Designing a minibinder against a HipA-like kinase domain

A lone tryptophan sits among the aliphatic and charged side chains of a mostly helical site on the target, a HipA-like kinase domain-containing protein from Pseudomonadota.

Target sequence: MPPLLAIVEILERSDQGVTRPFLCRCDDGNLYYVKGRGAGRSSLLCEWLAGHLALAFNLPIPPFAVVEAPQSLVELFPEGGDLGAGPAFGSRVVAHTQELSMSHLGDVPMQLQRDVLMFDWWVRNSDRTLTSLSGNPNLLWDADAKQLVVIDHNVAFDHDFSIQSFSETHVFRQEVPKVFQDLVERLSYAKRLHAALAAWPAACQNVPDEWWFADEERTVPADFDPDAVLASLNRCTHEDFWRLAP

Starting binder: GKSVELVGSADKKKGIYILIATLYDDEGQLGKASDDEIGNFVFYALIHAELFADEQGKDIHDVKKITTETEVNDYTLTVKATLEFPPDDNN

Predicted structure:
């Protein structure tokens, strides 16, 4: 697995979110939010694999890459142990964006709302919520370009995914009946999701080898079952995928 | 065991695209298939009918009529999925 990029400078550790990623400059001159050892192996696998599925499904996700964290930079930076040396997950910083607010939800085109909803349903991502009281939709808005940027798939493939909770809390939940009750929409999304699954074998093959293991000796598998996840993803061509009740 | 056969045919002048999906079961258990099992195979046939039409330039959002015909016995479950689109000008 060749590293695509190398970190040349660690600028700061973000205070945003639970994961607190590192802001880094890579050797291509661009800025990345980087997650490494402290984020956990399963989280890196989810980001990488769901990221490739999202790209194949044509969601507006930032460019992302495996980035190499040099030991020398990790040793010098405070809290650098939470990044760790070696391959990490880097998501390109998108300029002129800010967190999507309740006031801008209506600015997101309906088709894109449905695409995000259906992708999250497919990959079992329960972490994209927004209410009048609070929420973290993991969506950025570029006011100048009037574009949505979809981020953070670190909790995709959720073992505890709840159909009811998803239907009640997803940021675009009002689109659920419009898609699930329309046979043409169901067929269209089933086709698009299944086509995106063609990216899965190459995405798995390009995972850094060490991400599959929790330990350096590679004796303890990461908490991620790629065969079970693939089986779940293949359900998009089955009728029971479209059931909103157990 | 079980195996699946897919056979597509089209009348492009009429805009008709047909996918016949057949599930074979050597053990003869299909006569006992539940409504859910049959429904899953009907949806599978519809997905493949859509794929068949799409490969020939048809967008499912333009479909005018969707029909299915299902036949089951102990050894086979057959679904004929028919998608009707506005007629093509293919001359």
């Amino acid at each position: 697995m060749p590293p695509l990029l190398a970190i040349v400078e660690i600028l700061e550790r973000s205070d945003q979110g639970v994961t607190r990623p590192f802001l880094c400059r890579c050797d291509d001159g661009n800025l990345y939010y980087v997650k490494g050892r402290g984020a956990g192996r399963s989280s890196l696998l989810c980001e990488w694999l769901a990221g490739h599925l999202a790209l194949a499904f044509n969601l507006p996700i930032p460019p992302f890459a495996v980035v190499e964290a040099p030991q020398s930079l990790v040793e010098l930076f405070p809290e650098g142990g939470d990044l760790g040396a070696g391959p990490a997950f880097g998501s390109r910083v998108v300029a002129h964006t800010q967190e999507l607010s309740m006031s801008h939800l209506g600015d997101v085109p309906m088709q894109l709302q449905r695409d995000v909803l259906m992708f999250d349903w497919w990959v079992r991502n329960s972490d994209r919520t927004l209410t009048s009281l609070s929420g973290n939709p993991n969506l950025l808005w570029d006011a100048d370009a009037k574009q949505l940027v979809v981020i953070d798939h670190n909790v995709a493939f959720d073992h505890d995914f709840s159909i009811q909770s998803f239907s009640e809390t997803h940021v675009f939940r009002q689109e659920v009946p419009k898609v699930f009750q329309d046979l043409v929409e169901r067929l269209s999304y089933a086709k698009r999701l299944h086509a995106a699954l063609a990216a899965w074998p190459a995405a798995c093959q390009n995972v850094p080898d060490e991400w599959w293991f929790a330990d350096e000796e590679r004796t303890v598998p990461a908490d991620f079952d790629p065969d079970a996840v693939l089986a779940s993803l293949n359900r998009c061509t089955h009728e029971d995928f479209w059931r909103l009740a157990p | 065991g079980k195996s699946v056969e897919l056979v597509g045919s089209a009348d492009k002048k009429k805009g008709i695209y047909i996918l016949i999906a057949t599930l074979y079961d050597d053990e003869g258990q299909l006569g006992k298939a539940s409504d859910d099992e049959i429904g899953n195979f009907v949806f599978y046939a519809l997905i493949h009918a859509e794929l068949f039409a799409d490969e020939q330039g048809k967008d499912i959002h333009d479909v005018k009529k969707i029909t299915t015909e299902t036949e089951v016995n102990d050894y086979t479950l057959t679904v004929k999925a028919t998608l009707e689109f506005p007629p093509d000008d293919n001359n």

The 91-residue binder laid its first helix across the target's L187, A190 and K191 and the stretch from T237 to R243, which includes that tryptophan, W242. A binder loop reached the target's V184 and E185. Below, edited positions are always the binder's, and residues numbered 183 or higher are the target's. All structures were modelled, and all binding effects were predicted from them rather than measured. Each round edited the incumbent, the best design up to that point.

1. The first round changed N to L at position 40 and I to V at position 66. N40 had hydrogen-bonded to the backbone of the target's E239, and I66, on the third strand, had rested against L183. One would expect this variant to bind far more weakly than the start. No reliable pose emerged. Leucine cannot make the side-chain hydrogen bond, a plausible cost, but the two edits were not separated.

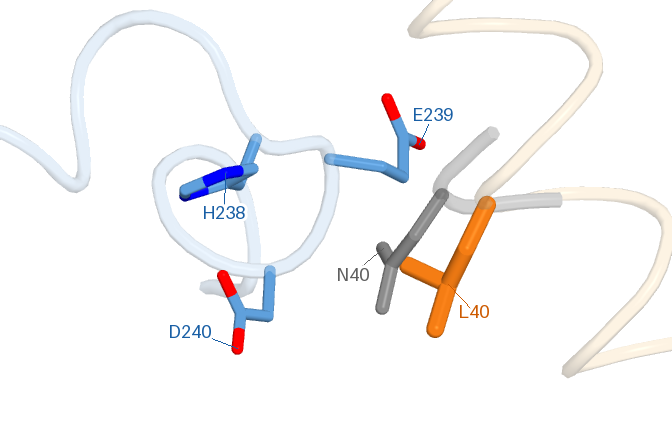
N to L at position 40, with the old side chain gray, the new one orange, and the target's H238, E239 and D240 blue. These views use one predicted model apiece and draw its polar contacts as dashes; the text counts only contacts that most of the models share.

2. Three helix edits followed: F to Y at position 43, L to F at 51 and D to E at 54. F43 had nestled among the target's L187, A190, T237, H238, E239 and W242, while L51 touched K191 and D54 formed a salt bridge with it. For this trio, the predicted verdict was unfavorable. Y43 hydrogen-bonded to W242 but lost A190, F51 additionally reached H194, and E54 kept the bridge. The hydroxyl or the bulkier residue at 51 may have fitted poorly.

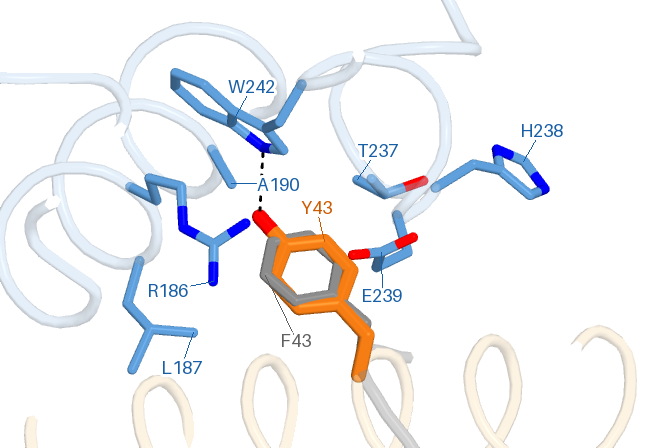
F to Y at position 43, among target residues including L187, A190 and W242.

3. This round changed I to A at position 47, D to Q at 54 and H to Y at 61. I47 had contacted the target's L187, A190 and T237, D54 had paired with K191, and the loop residue H61 had touched V184 and hydrogen-bonded to E185. The variant was predicted to lose much of its affinity. It could not be placed with confidence, perhaps because nonpolar packing, a charge pair and a hydrogen bond were disturbed together.

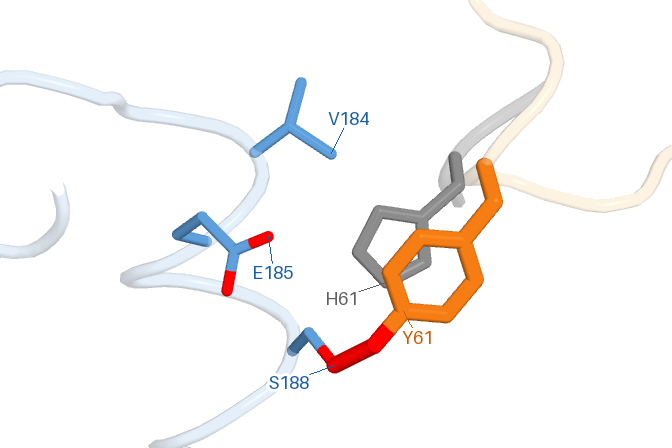
H to Y at position 61, beside the target's V184, E185 and S188.

4. Consider Y to M at position 44, where the helix tyrosine had only grazed the target's T237. The edit helped predicted binding, and this variant replaced the start as incumbent. M44 made no lasting target contact, so the contacts did not explain the gain.

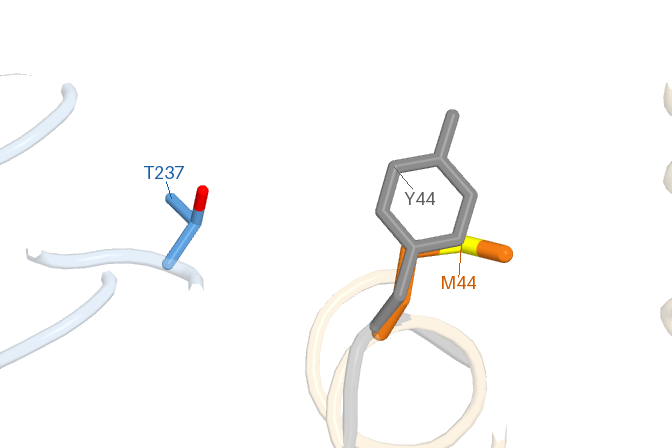
Y to M at position 44, near the target's T237.

5. Next came F to L at position 43, the ring lying between the target's L187 and W242, and I to V at position 60, a loop residue against V184 and S188. The variant was one to drop, with far weaker computed binding. V60 kept both partners, whereas L43 retained only E239. Losing the broad aromatic surface was the likelier cause, though it was not tested alone.

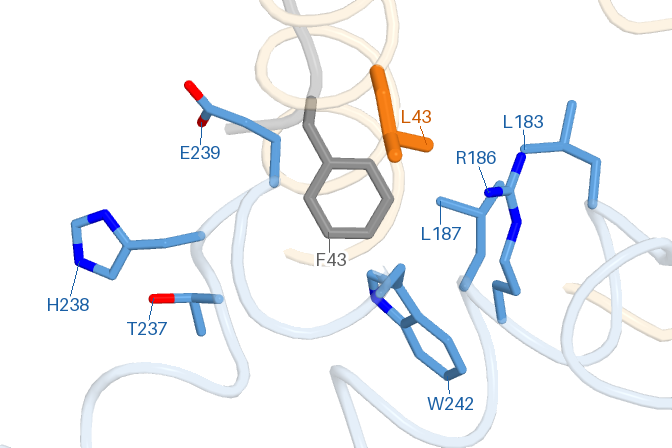
F to L at position 43, among target residues including L187, E239 and W242.

6. This round changed D to E at position 35 and E to A at 50. D35 had no stable target partner, while E50 had touched L187 and formed a salt bridge with K191. One would expect the variant to bind about as tightly as the incumbent, which stayed. Neither new residue held a contact, suggesting that this bridge was dispensable, possibly because D54 also paired with K191.

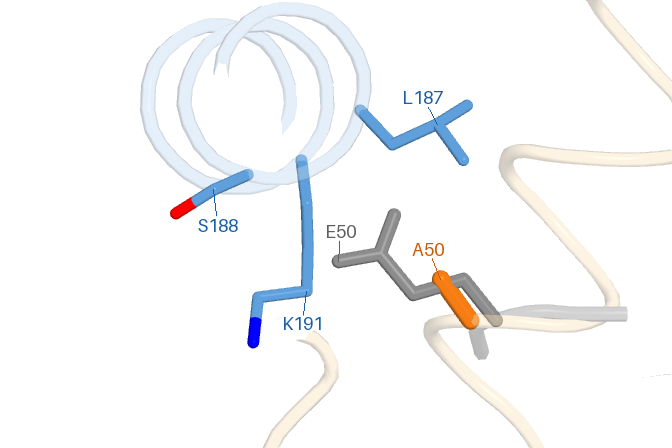
E to A at position 50, beside the target's L187, S188 and K191.

7. The next edits were I to V at position 47, which had lain against the target's A190 and T237, and D to E at 54, which had bridged to K191. Looking at the pair, the predicted verdict was favorable, and both were carried forward. V47 touched the target only lightly, E54 packed against K191 while keeping the bridge, and N40 gained a hydrogen bond to D240. The longer acid may have reached the lysine more comfortably, or the smaller valine may have let the helix settle.

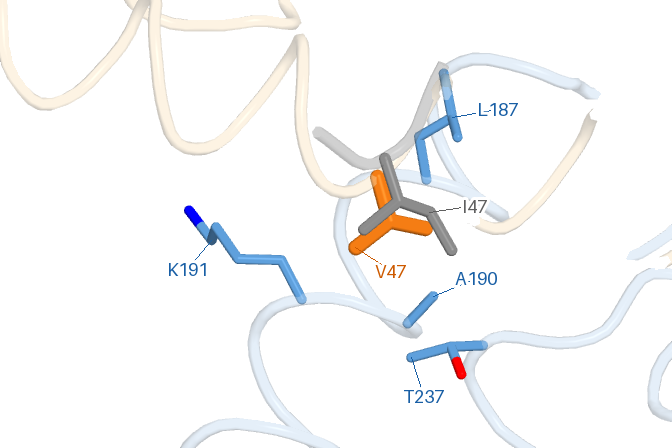
I to V at position 47, with the target's L187, A190, K191 and T237.

8. M to Y at position 44 restored the original residue where the binder's backbone now hydrogen-bonded to that of the target's T237. The variant roughly kept its predicted affinity, and the incumbent retained M44. The bond persisted, V47 gained contact with A190, and I66 lost L183. Methionine's earlier advantage apparently depended on the surrounding sequence.

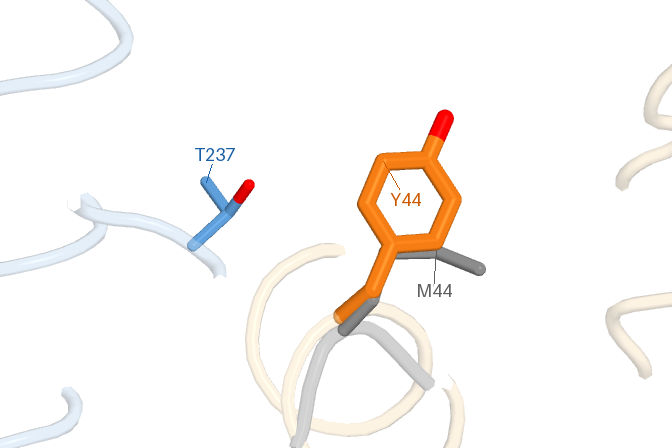
M to Y at position 44, near the target's T237.

9. Now take E to A at position 50 alone, removing a side chain that had leaned on the target's L187 and K191. It made little difference to modelled binding and was not kept. A50 merely brushed K191, while V47 picked up A190. The glutamate again seemed to contribute little.

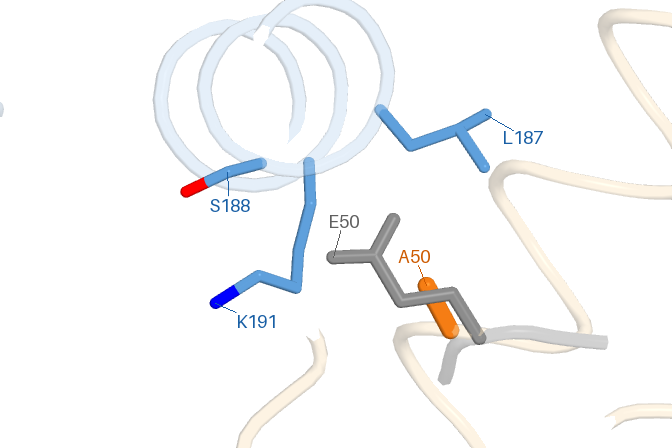
E to A at position 50, with the target's L187, S188 and K191.

10. Y to F at position 24, a second-strand site without a persistent target contact, was combined with M to Y at 44, the backbone partner of T237. The prediction was no gain, no loss, so the incumbent stood. F24 found no partner and Y44 kept the backbone bond, which probably explained the indifference.

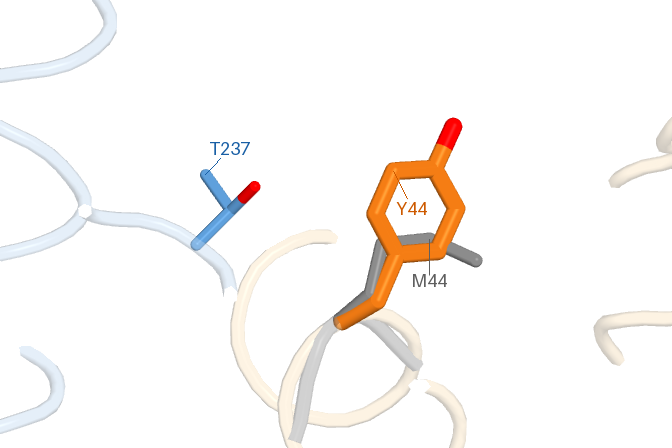
M to Y at position 44, beside the target's T237.

11. This round changed D to R at position 36, E to A at 50 and T to V at 70. D36 had formed a salt bridge with the target's R243, E50 had touched L187 and K191, and T70, on the third strand, had no regular partner. One would expect about the same binding as the incumbent, which remained. R36 bridged to D240 but sat near the positive R243, so attraction and repulsion may have offset each other. A50 and V70 held no contacts, while V47 gained A190 and T237.

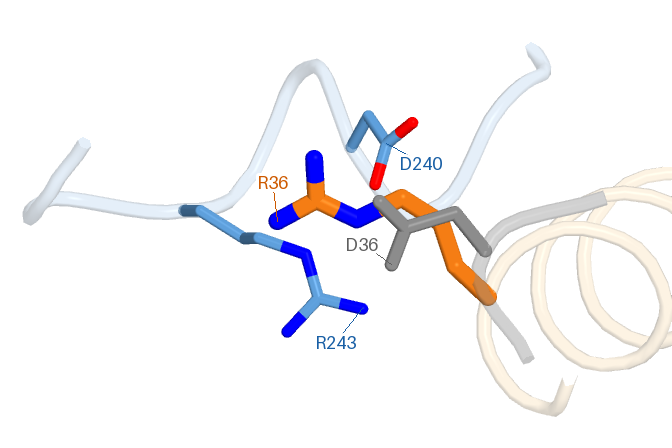
D to R at position 36, with the target's D240 and R243.

12. D to R at position 36 was then joined by M to Y at 44 and L to I at 51. The old residues had engaged the target's R243, the T237 backbone and K191, respectively. For this combination, the computed verdict was favorable, and it became the incumbent. R36 bridged to D240 and lay against both D240 and R243, despite the latter's like charge. Y44 and I51 kept their predecessors' contacts. Elsewhere, packing appeared between N40 and D240, V47 and T237, and I60 and L187. A snugger overall fit seemed likely, but no single edit could take the credit.

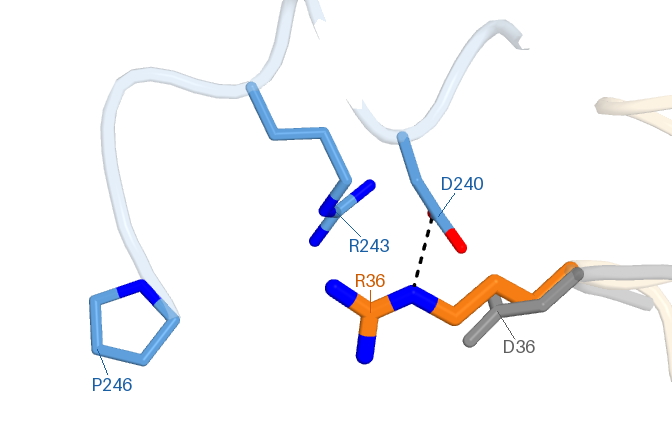
D to R at position 36, with the target's D240, R243 and P246.

13. Next were I to T at position 51, which had rested on the target's K191, and I to V at 66, which had skimmed L183, V184 and L187. The variant suffered a large loss of predicted affinity. T51 scarcely reached K191, while V66 packed against L183. Small, polar threonine probably covered the lysine's hydrocarbon stem poorly, although V66, also present in round 1, could have contributed.

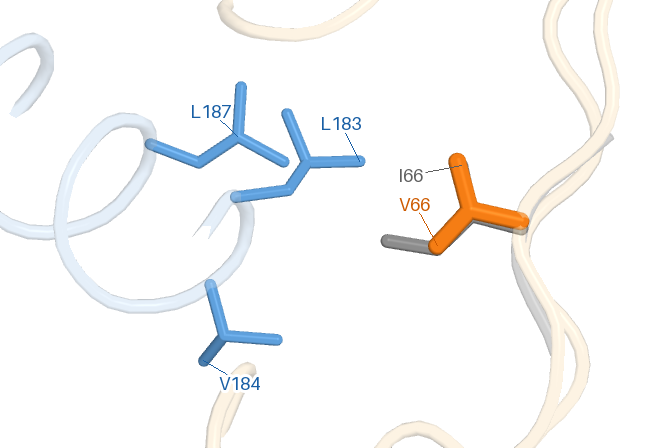
I to V at position 66, beside the target's L183, V184 and L187.

14. Turn to V to E at position 47, E to Q at 50 and I to S at 51. V47 had contacted the target's A190 and T237, E50 had touched L187 and K191, and I51 had also met K191. Together the edits badly hurt predicted binding. The binder adopted a different pose, with E47 bridging to K191 and neither Q50 nor S51 holding a contact. Polar replacements likely spoiled the helix's nonpolar face.

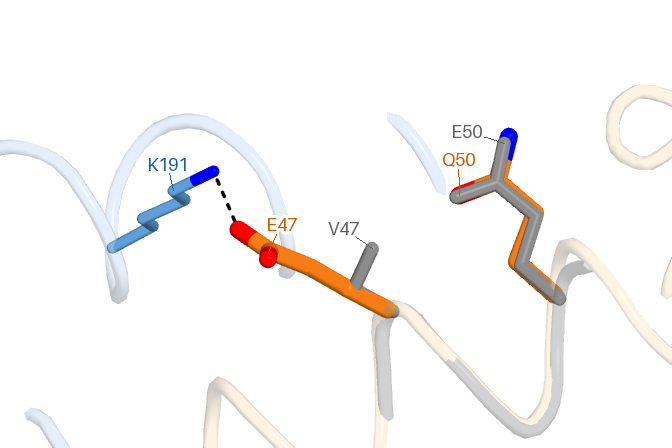
V to E at position 47 and E to Q at 50 near the target's K191, with the old binder laid onto the new pose.

15. N to F at position 40 came with I to N at 51. N40 had touched the target's H238 and hydrogen-bonded to the backbones of E239 and D240 and to the D240 side chain, while I51 had covered K191. This was a variant to discard, predicted to bind far worse. No dependable pose was found. Phenylalanine cannot supply those bonds and asparagine offers little nonpolar surface, so either edit could have been responsible.

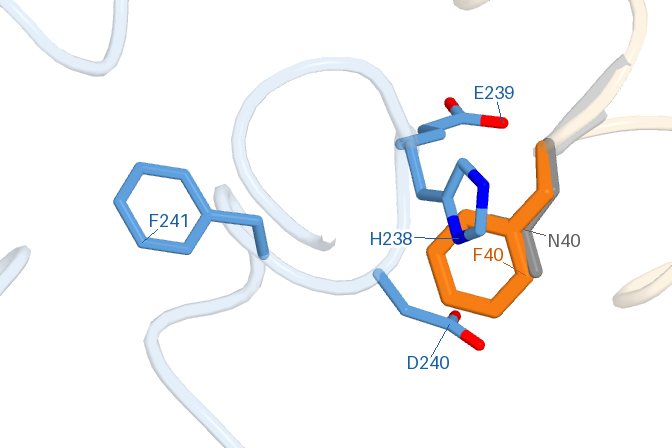
N to F at position 40 near the target's H238 through F241, with the variant laid onto the earlier design's pose.

16. This round changed N to S at position 40, the partner of the target's H238 through D240, and E to D at 50, which had lain against L187 and K191. One would expect weaker binding than the incumbent's. S40 kept only the E239 backbone bond, and D50 bridged to K191. F43 gained L183, but R36 lost its packing against D240 and I60 lost L187. Since position 50 had tolerated alanine, serine's shorter reach was the likelier cause.

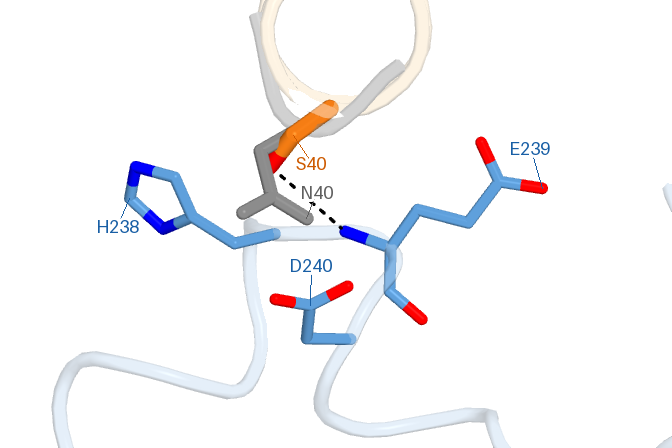
N to S at position 40, beside the target's H238, E239 and D240.

The best design came from round 12, with a confidently modelled interface and far better predicted binding than the start. It carried D to R at position 36, I to V at 47, L to I at 51 and D to E at 54, with position 44 back to tyrosine.

Final binder: GKSVELVGSADKKKGIYILIATLYDDEGQLGKASDREIGNFVFYALVHAEIFAEEQGKDIHDVKKITTETEVNDYTLTVKATLEFPPDDNN

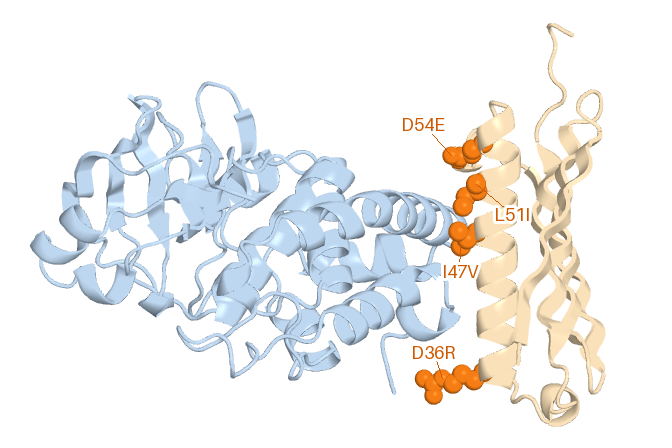
The whole final complex, with the target pale blue, the binder pale orange, and side chains that differ from the start as orange spheres.

Against this target, the predictions favored a helix with phenylalanine at 43, spanning the target's L187, A190 and W242, and asparagine at 40, hydrogen-bonding to E239 and D240. They favored aliphatic side chains at 47 and 51, an acid at 54 for K191 and, in combination with other edits, arginine at 36 beside D240. The binder's I60 and H61 covered the region around V184 and E185, though neither was tested alone. Position 44 accepted methionine or tyrosine, and 50 accepted alanine. The edits to avoid, all judged from combined variants, were replacing N40 or F43, making 47 or 51 polar, and possibly shortening I66.